The target is a DUF7674 domain-containing protein from Pseudomonadota.

Target sequence: MAFDTDRTGTWFVYGNTISSQAAGPRFADHLAARFPKVAATIDEADFGVLPIEVDALKLATREAIQKKDWPTASAHFTFVDEILESAGTELHEAIGISYLTNLFYGETSPEFAMARTLMPKRLAAALELMERHYEELR

Starting minibinder sequence: SEHKSLEEYKEGLEEAAEIIYEGLKNAEFKSYDEFKALLLERYPDVIAELVRGDKKESADALTEHLIDKVYLRIKGER

Predicted starting complex, target first:
């Protein structure tokens, strides 16, 4: 699902379909409202490309964890958890891959162990689900 | 360089994922890291086309997403 201004959906026709694909502000708009310094790292030409937008937040969260900036890391996790409540399929996929998996894969440091304890329960469960797919096979 | 539309990004990602999936769906690997190495070795041209004209950070984000997207599809089918 692309977040852009082309407004391909007709959600107004359905009455109460505001929660569908084109109902809400784009992910980048939410990001800019809550974390403007993170949004500023995204080239304007890339707005609407979810892997790129979500990766920008992932990089910022990684930096916060590495610096032990727990308030910032926790705020990022809470934001992602809230976004998932109304996310469509493409945004769910981007968060699962570009945020959850790509943030934690291969990370064994104490900082990342601490970061796991800051995650809202639903988000932590989503991370565990993703991580099961990356377990080694026999 | 030429600026891509959102539709071009989505179509490019889906096309790249399908090409790589068809080539690797029966490949043997024991880990994500093995899969990633195999993908990068065999499909550098597909990745290059996907990220053509993008700056490094954007190209890296698209590449990581592509690799994981194909990996999870194959794992989910096995």
């Amino acid at each position: 699902m692309a977040f852009d201004t082309d407004r391909t959906g007709t959600w107004f026709v359905y009455g109460n379909t505001i929660s569908s694909q084109a109902a809400g502000p784009r992910f980048a708009d939410h990001l800019a409202a809550r974390f403007p310094k993170v949004a500023a790292t995204i080239d304007e030409a890339d707005f609407g490309v979810l892997p790129i937008e979500v990766d920008a937040l992932k990089l910022a969260t990684r930096e916060a964890i590495q610096k032990k900036d727990w308030p910032t890391a926790s705020a990022h996790f809470t934001f992602v958890d809230e976004i998932l409540e109304s996310a469509g399929t493409e945004l769910h996929e981007a968060i699962g891959i570009s945020y959850l998996t790509n943030l934690f894969y291969g990370e064994t440091s104490p900082e990342f162990a601490m970061a796991r304890t800051l995650m809202p329960k639903r988000l932590a469960a989503a991370l565990e689900l993703m991580e099961r797919h990356y377990e080694e096979l026999r | 360089s030429e600026h891509k539309s959102l539709e071009e990004y989505k179509e490019g990602l889906e096309e790249a994922a399908e090409i790589i999936y068809e080539g690797l769906k029966n490949a043997e690997f024991k880990s994500y890291d093995e899969f990633k190495a195999l993908l990068l070795e065999r499909y550098p041209d597909v990745i290059a086309e996907l990220v053509r004209g993008d700056k490094k950070e954007s190209a890296d984000a698209l590449t990581e997403h592509l690799i994981d997207k194909v990996y999870l599809r194959i794992k989910g089918e096995r």

Every structure and binding outcome here comes from prediction, and none has been measured.

## Mutant 1: Ser58Ile/Tyr71Ser

For the Ser58Ile/Tyr71Ser mutant, predicted affinity falls sharply relative to the reference, meaning the best design so far, here the starting sequence. In the reference's fourth helix, Ser58 hydrogen-bonds to target Asp46 and touches Ile52, while binder Tyr71 bonds to the backbone of target His133 and rests on Tyr134. The mutant cannot be placed reliably on the target, and the damage cannot be divided between the edits.

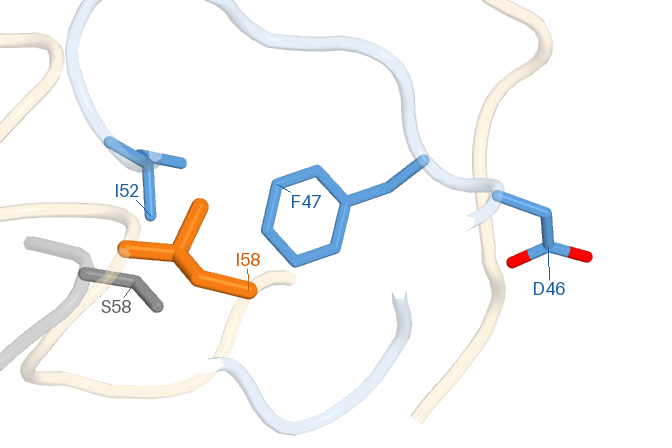
Ser58Ile near target Asp46, Phe47 and Ile52, with the old side chain gray, the new one orange and target residues blue. In every panel, a dashed line is a polar contact in that particular model; the text counts only contacts that most of the models share.

## Mutant 2: Lys75Met

Lys75Met in the binder is predicted to be on par with the reference, so it is not kept. Both side chains lie against target Leu137 from the end of helix 4, which suggests that this contact uses lysine's hydrocarbon stem and does not need its charge.

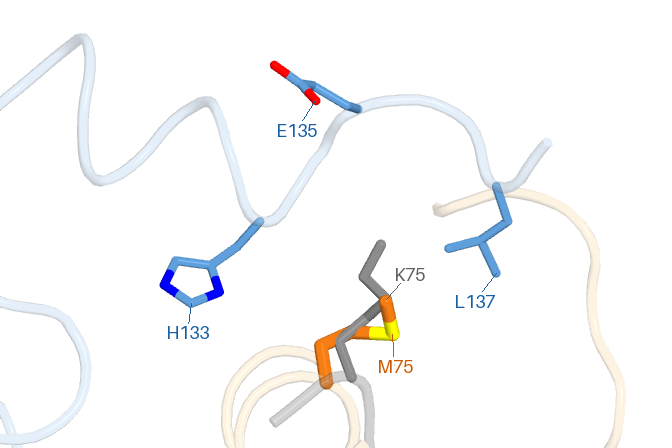
Lys75Met beside target His133, Glu135 and Leu137.

## Mutant 3: Ser58Thr

With the reference as the baseline, Ser58Thr greatly lowers predicted affinity. Threonine keeps both the hydrogen bond to target Asp46 and the packing on Ile52, so the contacts do not explain the drop. Possibly its branched side chain fits less comfortably in the helix or against the target. Serine stays.

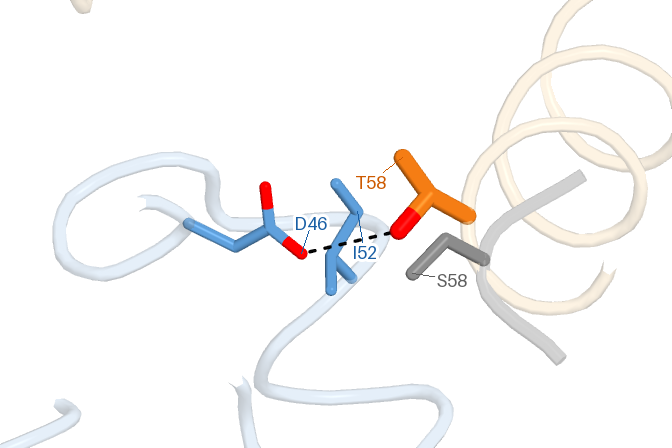
Ser58Thr with target Asp46 and Ile52.

## Mutant 4: Leu72Lys

The expected effect of Leu72Lys on affinity is severely detrimental. Binder Leu72, in helix 4, nestles against target Ile97, His133 and Tyr134, and with lysine there no dependable binding pose emerges. Burying a charge against this largely nonpolar patch is probably costly, as is losing leucine's shape.

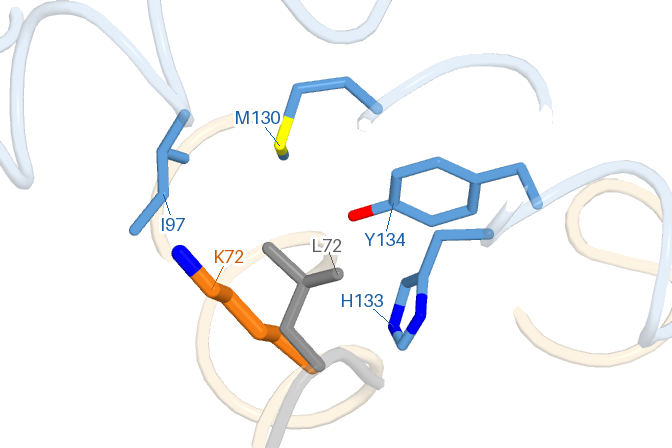
Leu72Lys among target Ile97, Met130, His133 and Tyr134.

## Mutant 5: Tyr71Ile

Modelling Tyr71Ile gives strongly impaired binding. Isoleucine touches target Tyr134 and Leu137 but cannot make tyrosine's bond to the His133 backbone. The binder also shifts: its Tyr32 and Asp33 leave target Tyr105, and its Arg52 finds the backbone of target Ala45. A short, beta-branched side chain may lack the reach to hold this end in place.

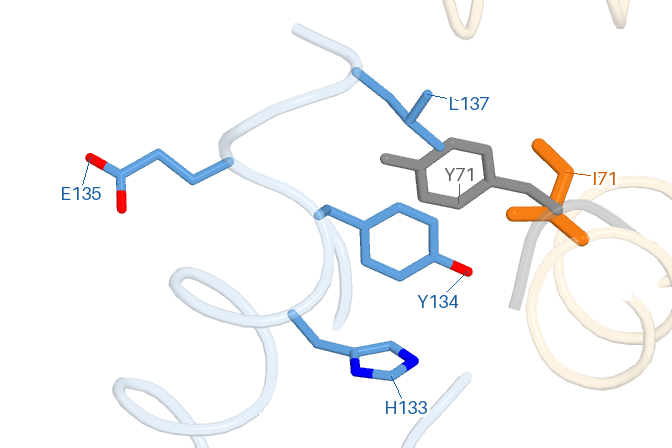
Tyr71Ile near target His133, Tyr134, Glu135 and Leu137.

## Mutant 6: Leu72Ala

For the Leu72Ala mutant, computed affinity drops far below the reference, and no convincing complex forms. Alanine adds no charge and suits a helix, so the likely problem is the missing bulk against target Ile97, His133 and Tyr134. Together with the lysine result, this argues for a side chain that is both sizeable and hydrophobic.

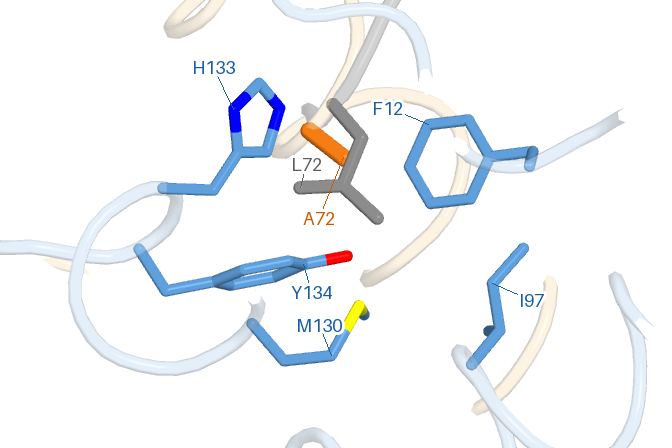
Leu72Ala with target Phe12, Ile97, Met130, His133 and Tyr134.

## Mutant 7: His65Phe/Tyr71Arg

His65Phe/Tyr71Arg is predicted to make a much poorer binder than the reference. In helix 4, phenylalanine preserves histidine's packing on target Pro51, Glu93 and Ile97 but has no polar group for the bond to Ser98. Arginine lies along target Tyr134 and Leu137 without bonding to His133, and the hold on target Tyr105 loosens. Either edit could be responsible, and the starting design remains the reference.

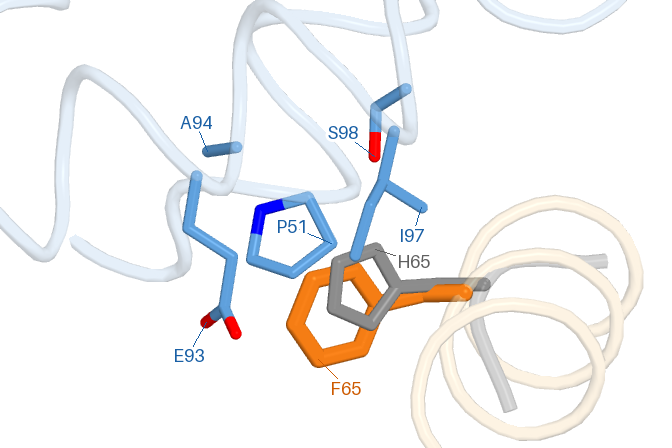
His65Phe among target Pro51, Glu93, Ala94, Ile97 and Ser98.

## Mutant 8: Glu57Arg

Against the reference, Glu57Arg raises predicted affinity. Binder Glu57, early in helix 4, only grazes target Asp55, whereas arginine reaches out to pack on target Leu59. The gain plausibly comes from that packing and from replacing a negative charge with a positive one near an acidic surface. This mutant becomes the reference.

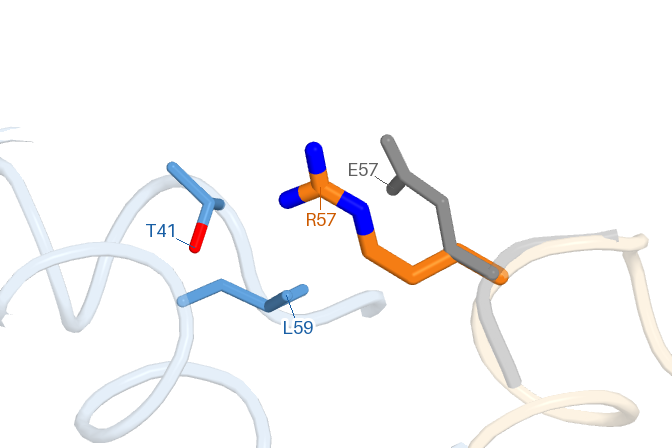
Glu57Arg with target Thr41 and Leu59.

## Mutant 9: Asp54Leu/Lys75Ile

The computed effect of Asp54Leu/Lys75Ile on affinity is beneficial. Binder Asp54, in the loop before helix 4, sits close to the like charge of target Asp46. Leucine removes that charge and packs on target Ile52, while binder His3 gains a hydrogen bond to Asp46. Binder Ile75 settles against target His133, which the lysine hardly reaches.

Relief of repulsion is an appealing explanation, though neither edit is tested alone. Both join Arg57 in the reference.

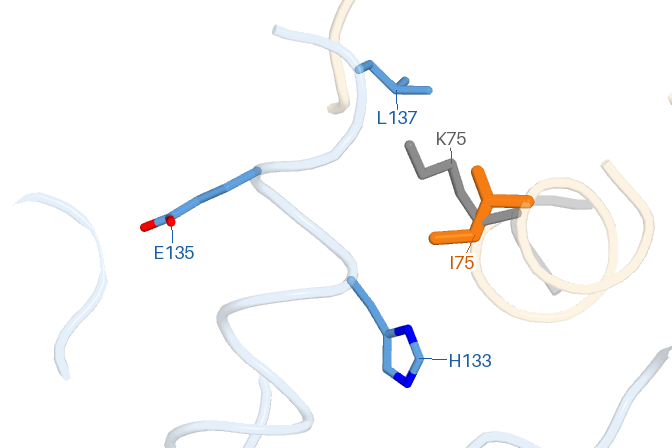
Lys75Ile beside target His133, Glu135 and Leu137.

## Mutant 10: Lys30Gln/Ile75Glu

The model returns essentially unaltered binding for Lys30Gln/Ile75Glu. Binder loop position 30 only skims target Leu137 and Arg138 with either residue. Binder Glu75 keeps the packing on target His133 and adds a hydrogen bond to it, perhaps worth little because water competes for the same groups. Neither edit is kept.

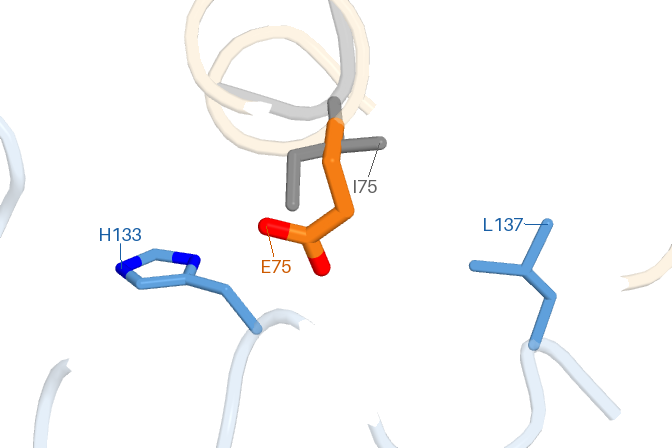
Ile75Glu with target His133 and Leu137.

## Mutant 11: Lys30Thr/His65Asn

For the Lys30Thr/His65Asn mutant, predicted affinity stays about level, and the reference is unchanged. Binder Thr30 remains at the fringe, near target Leu137. Binder Asn65 reproduces histidine's packing on target Pro51 and Ile97 and its bond to Ser98, although some packing is lost elsewhere. An amide can apparently do the ring's job here.

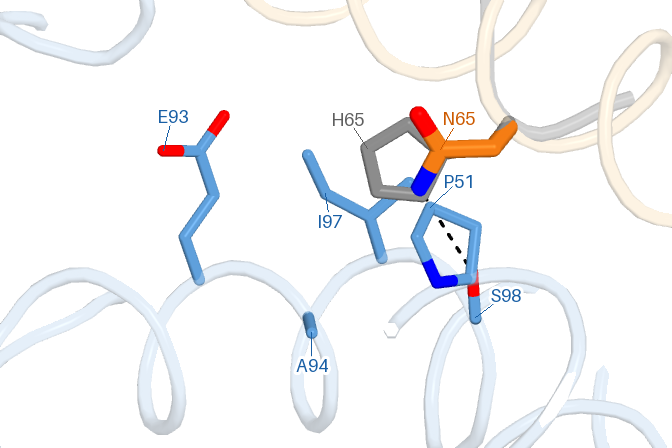
His65Asn among target Pro51, Glu93, Ala94, Ile97 and Ser98.

## Mutant 12: Ser31Asp/Tyr71Met

Ser31Asp/Tyr71Met is expected to bind about as well as the reference and is not carried forward. Binder loop position 31 has little contact either way. Binder Met71 gives up the bond to the target His133 backbone but still covers Tyr134 and Leu137, so that bond seems dispensable in this setting. Isoleucine and arginine touch the same residues in mutants that fare badly, so methionine may benefit from being at once long, flexible and uncharged.

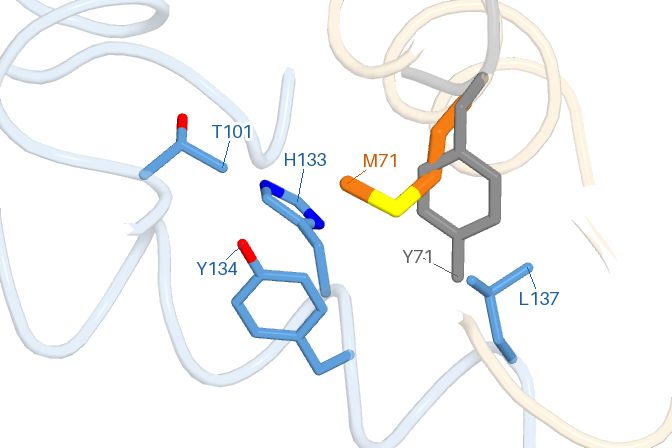
Tyr71Met near target Thr101, His133, Tyr134 and Leu137.

## Mutant 13: Lys10Asn/Asp33Pro

Compared with the reference, Lys10Asn/Asp33Pro keeps modelled affinity near baseline. In binder helix 1, Asn10 trades lysine's faint contact with target Glu90 for a bond to the backbone of target Gly48. In binder helix 2, Pro33 loses aspartate's bond to target Tyr105. The changes may cancel, or both may be minor. Neither is adopted.

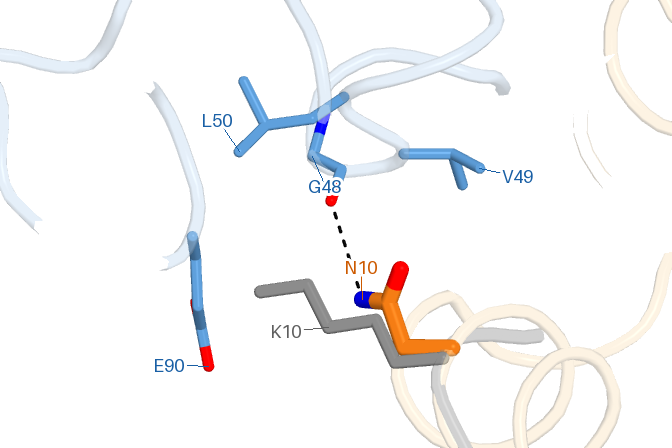
Lys10Asn with target Gly48, Val49, Leu50 and Glu90.

## Mutant 14: His3Tyr/Ser58Tyr

The predicted effect of His3Tyr/Ser58Tyr on affinity is detrimental. His3, near the binder's N-terminus, touches target Ala45 and bonds to Asp46, while its replacement finds no lasting partner. Binder Tyr58 still meets target Ile52 but bonds to the Asp43 backbone instead of Asp46. Both edits thus take a partner away from target Asp46, which may explain the loss.

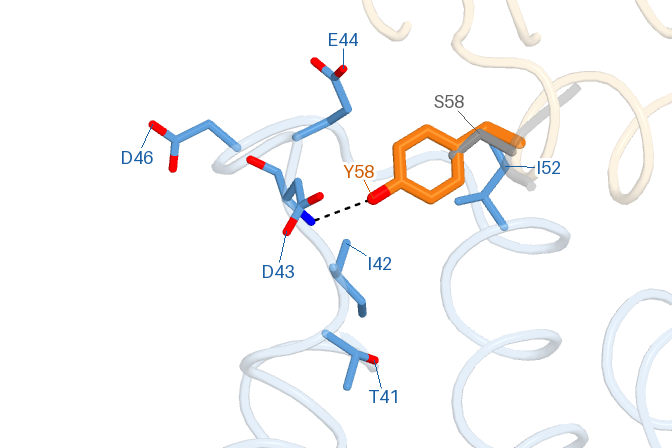
Ser58Tyr beside target Thr41, Ile42, Asp43, Glu44, Asp46 and Ile52.

## Mutant 15: Asp33Phe/Ala61Ile

Modelling points to impaired binding for Asp33Phe/Ala61Ile. Binder Phe33 cannot bond to target Tyr105 and scarcely meets it. In helix 4, binder Ile61 adds target Pro51 to alanine's contacts with Ile52 and Asp55, but binder Leu54 comes off Ile52 and binder His3 loses its bond to target Asp46. The extra bulk may disturb its neighbours, though the edits cannot be separated.

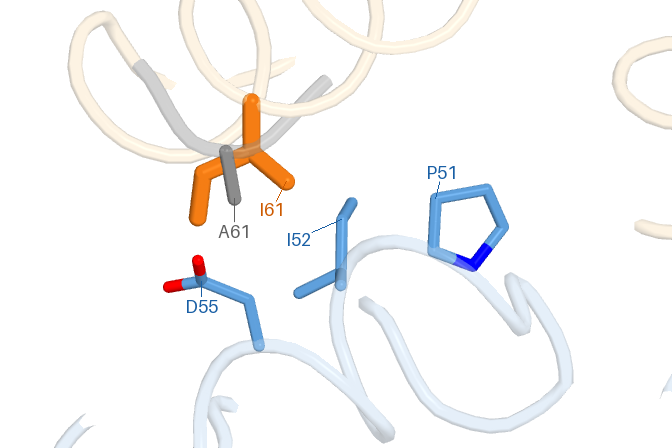
Ala61Ile against target Pro51, Ile52 and Asp55.

## Mutant 16: Ser31Val/Arg57His

For the Ser31Val/Arg57His mutant, predicted affinity falls steeply. In the reference, Arg57 bonds to target Thr41 and leans on Leu59, while binder Ser31 is peripheral. Neither replacement keeps a consistent contact, and the binder moves on the target. Losing arginine's reach is the more obvious suspect, but valine may contribute. The reference stands.

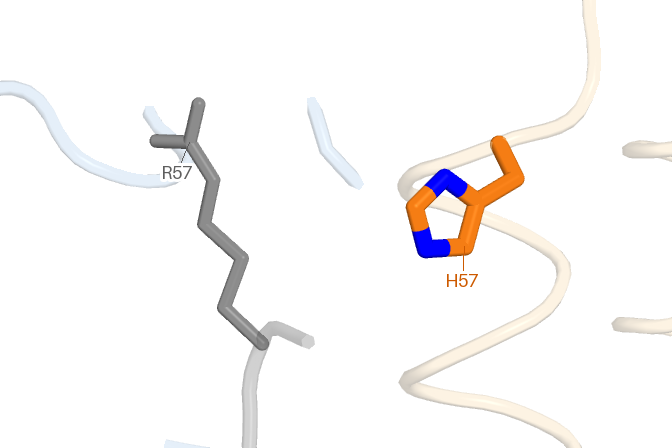
Arg57His, with the old binder laid onto the new pose and no target residue close enough to draw.

## Mutant 17: Leu6Ala/Asp68Gly

Leu6Ala/Asp68Gly is predicted to make a better binder than the reference, and both edits are kept. In binder helix 1, Ala6 retains leucine's contact with target Gly48 but lets go of Val49. In helix 4, Gly68 gives up nearly all of aspartate's packing on target Ile97, Thr101 and Tyr134, along with its bond to Tyr134.

Those losses do not explain an improvement. Elsewhere, however, binder Asp33 packs on target Tyr105 and binder Arg57 engages target Thr41 more fully. Smaller side chains may let the binder seat better, or removing a partly buried charge may help.

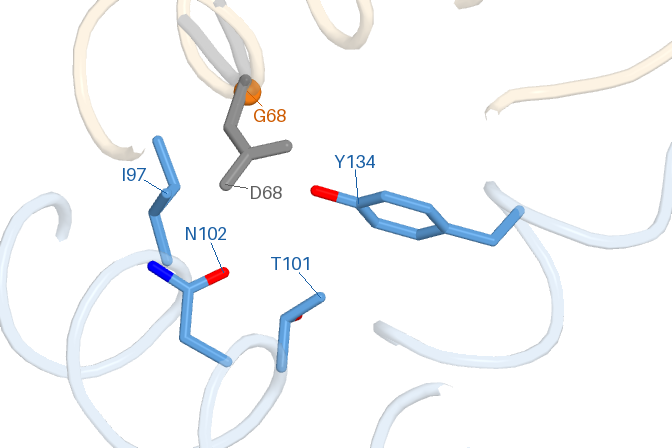
Asp68Gly near target Ile97, Thr101, Asn102 and Tyr134.

## The resulting design

The best design overall is mutant 17, which carries Leu6Ala/Asp54Leu/Glu57Arg/Asp68Gly/Lys75Ile. It is predicted to bind far better than the start, with a confidently modelled interface.

Final sequence: SEHKSAEEYKEGLEEAAEIIYEGLKNAEFKSYDEFKALLLERYPDVIAELVRGLKKRSADALTEHLIGKVYLRIIGER

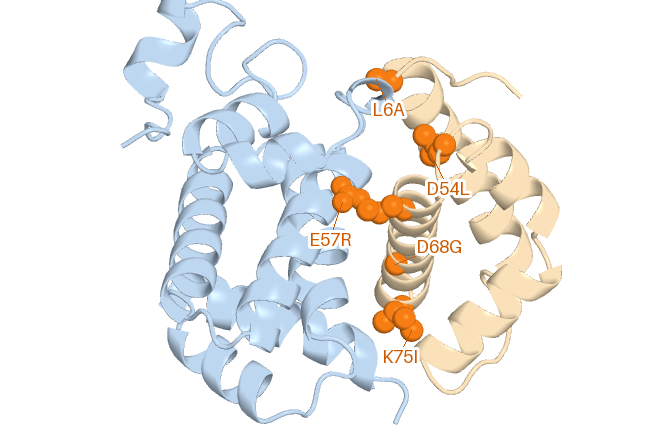
The final complex, with the target pale blue, the binder pale orange and side chains that differ from the start as orange spheres.

## What this target wants

The predictions favor an interface carried by binder helix 4. At one end, they favor Leu72 against target Ile97, His133 and Tyr134, with a long, uncharged residue at binder position 71, either tyrosine or methionine. In the middle, position 65 suits histidine or asparagine, which can pack while bonding to target Ser98. At the other end, they favor a small Ser58 bonding to target Asp46, and Arg57 reaching target Thr41 and Leu59.

Paired edits give more tentative support to binder His3, Leu54 and Ala61, and to small residues at 6 and 68. Binder positions 30 and 75 tolerate varied chemistry.

The predictions argue against shrinking or charging binder Leu72, and against beta-branched residues at 58 or 71. Less directly, they discourage extra bulk at 58 or 61, and acidic residues at 54 and 57, close to the target's own Asp46 and Asp55.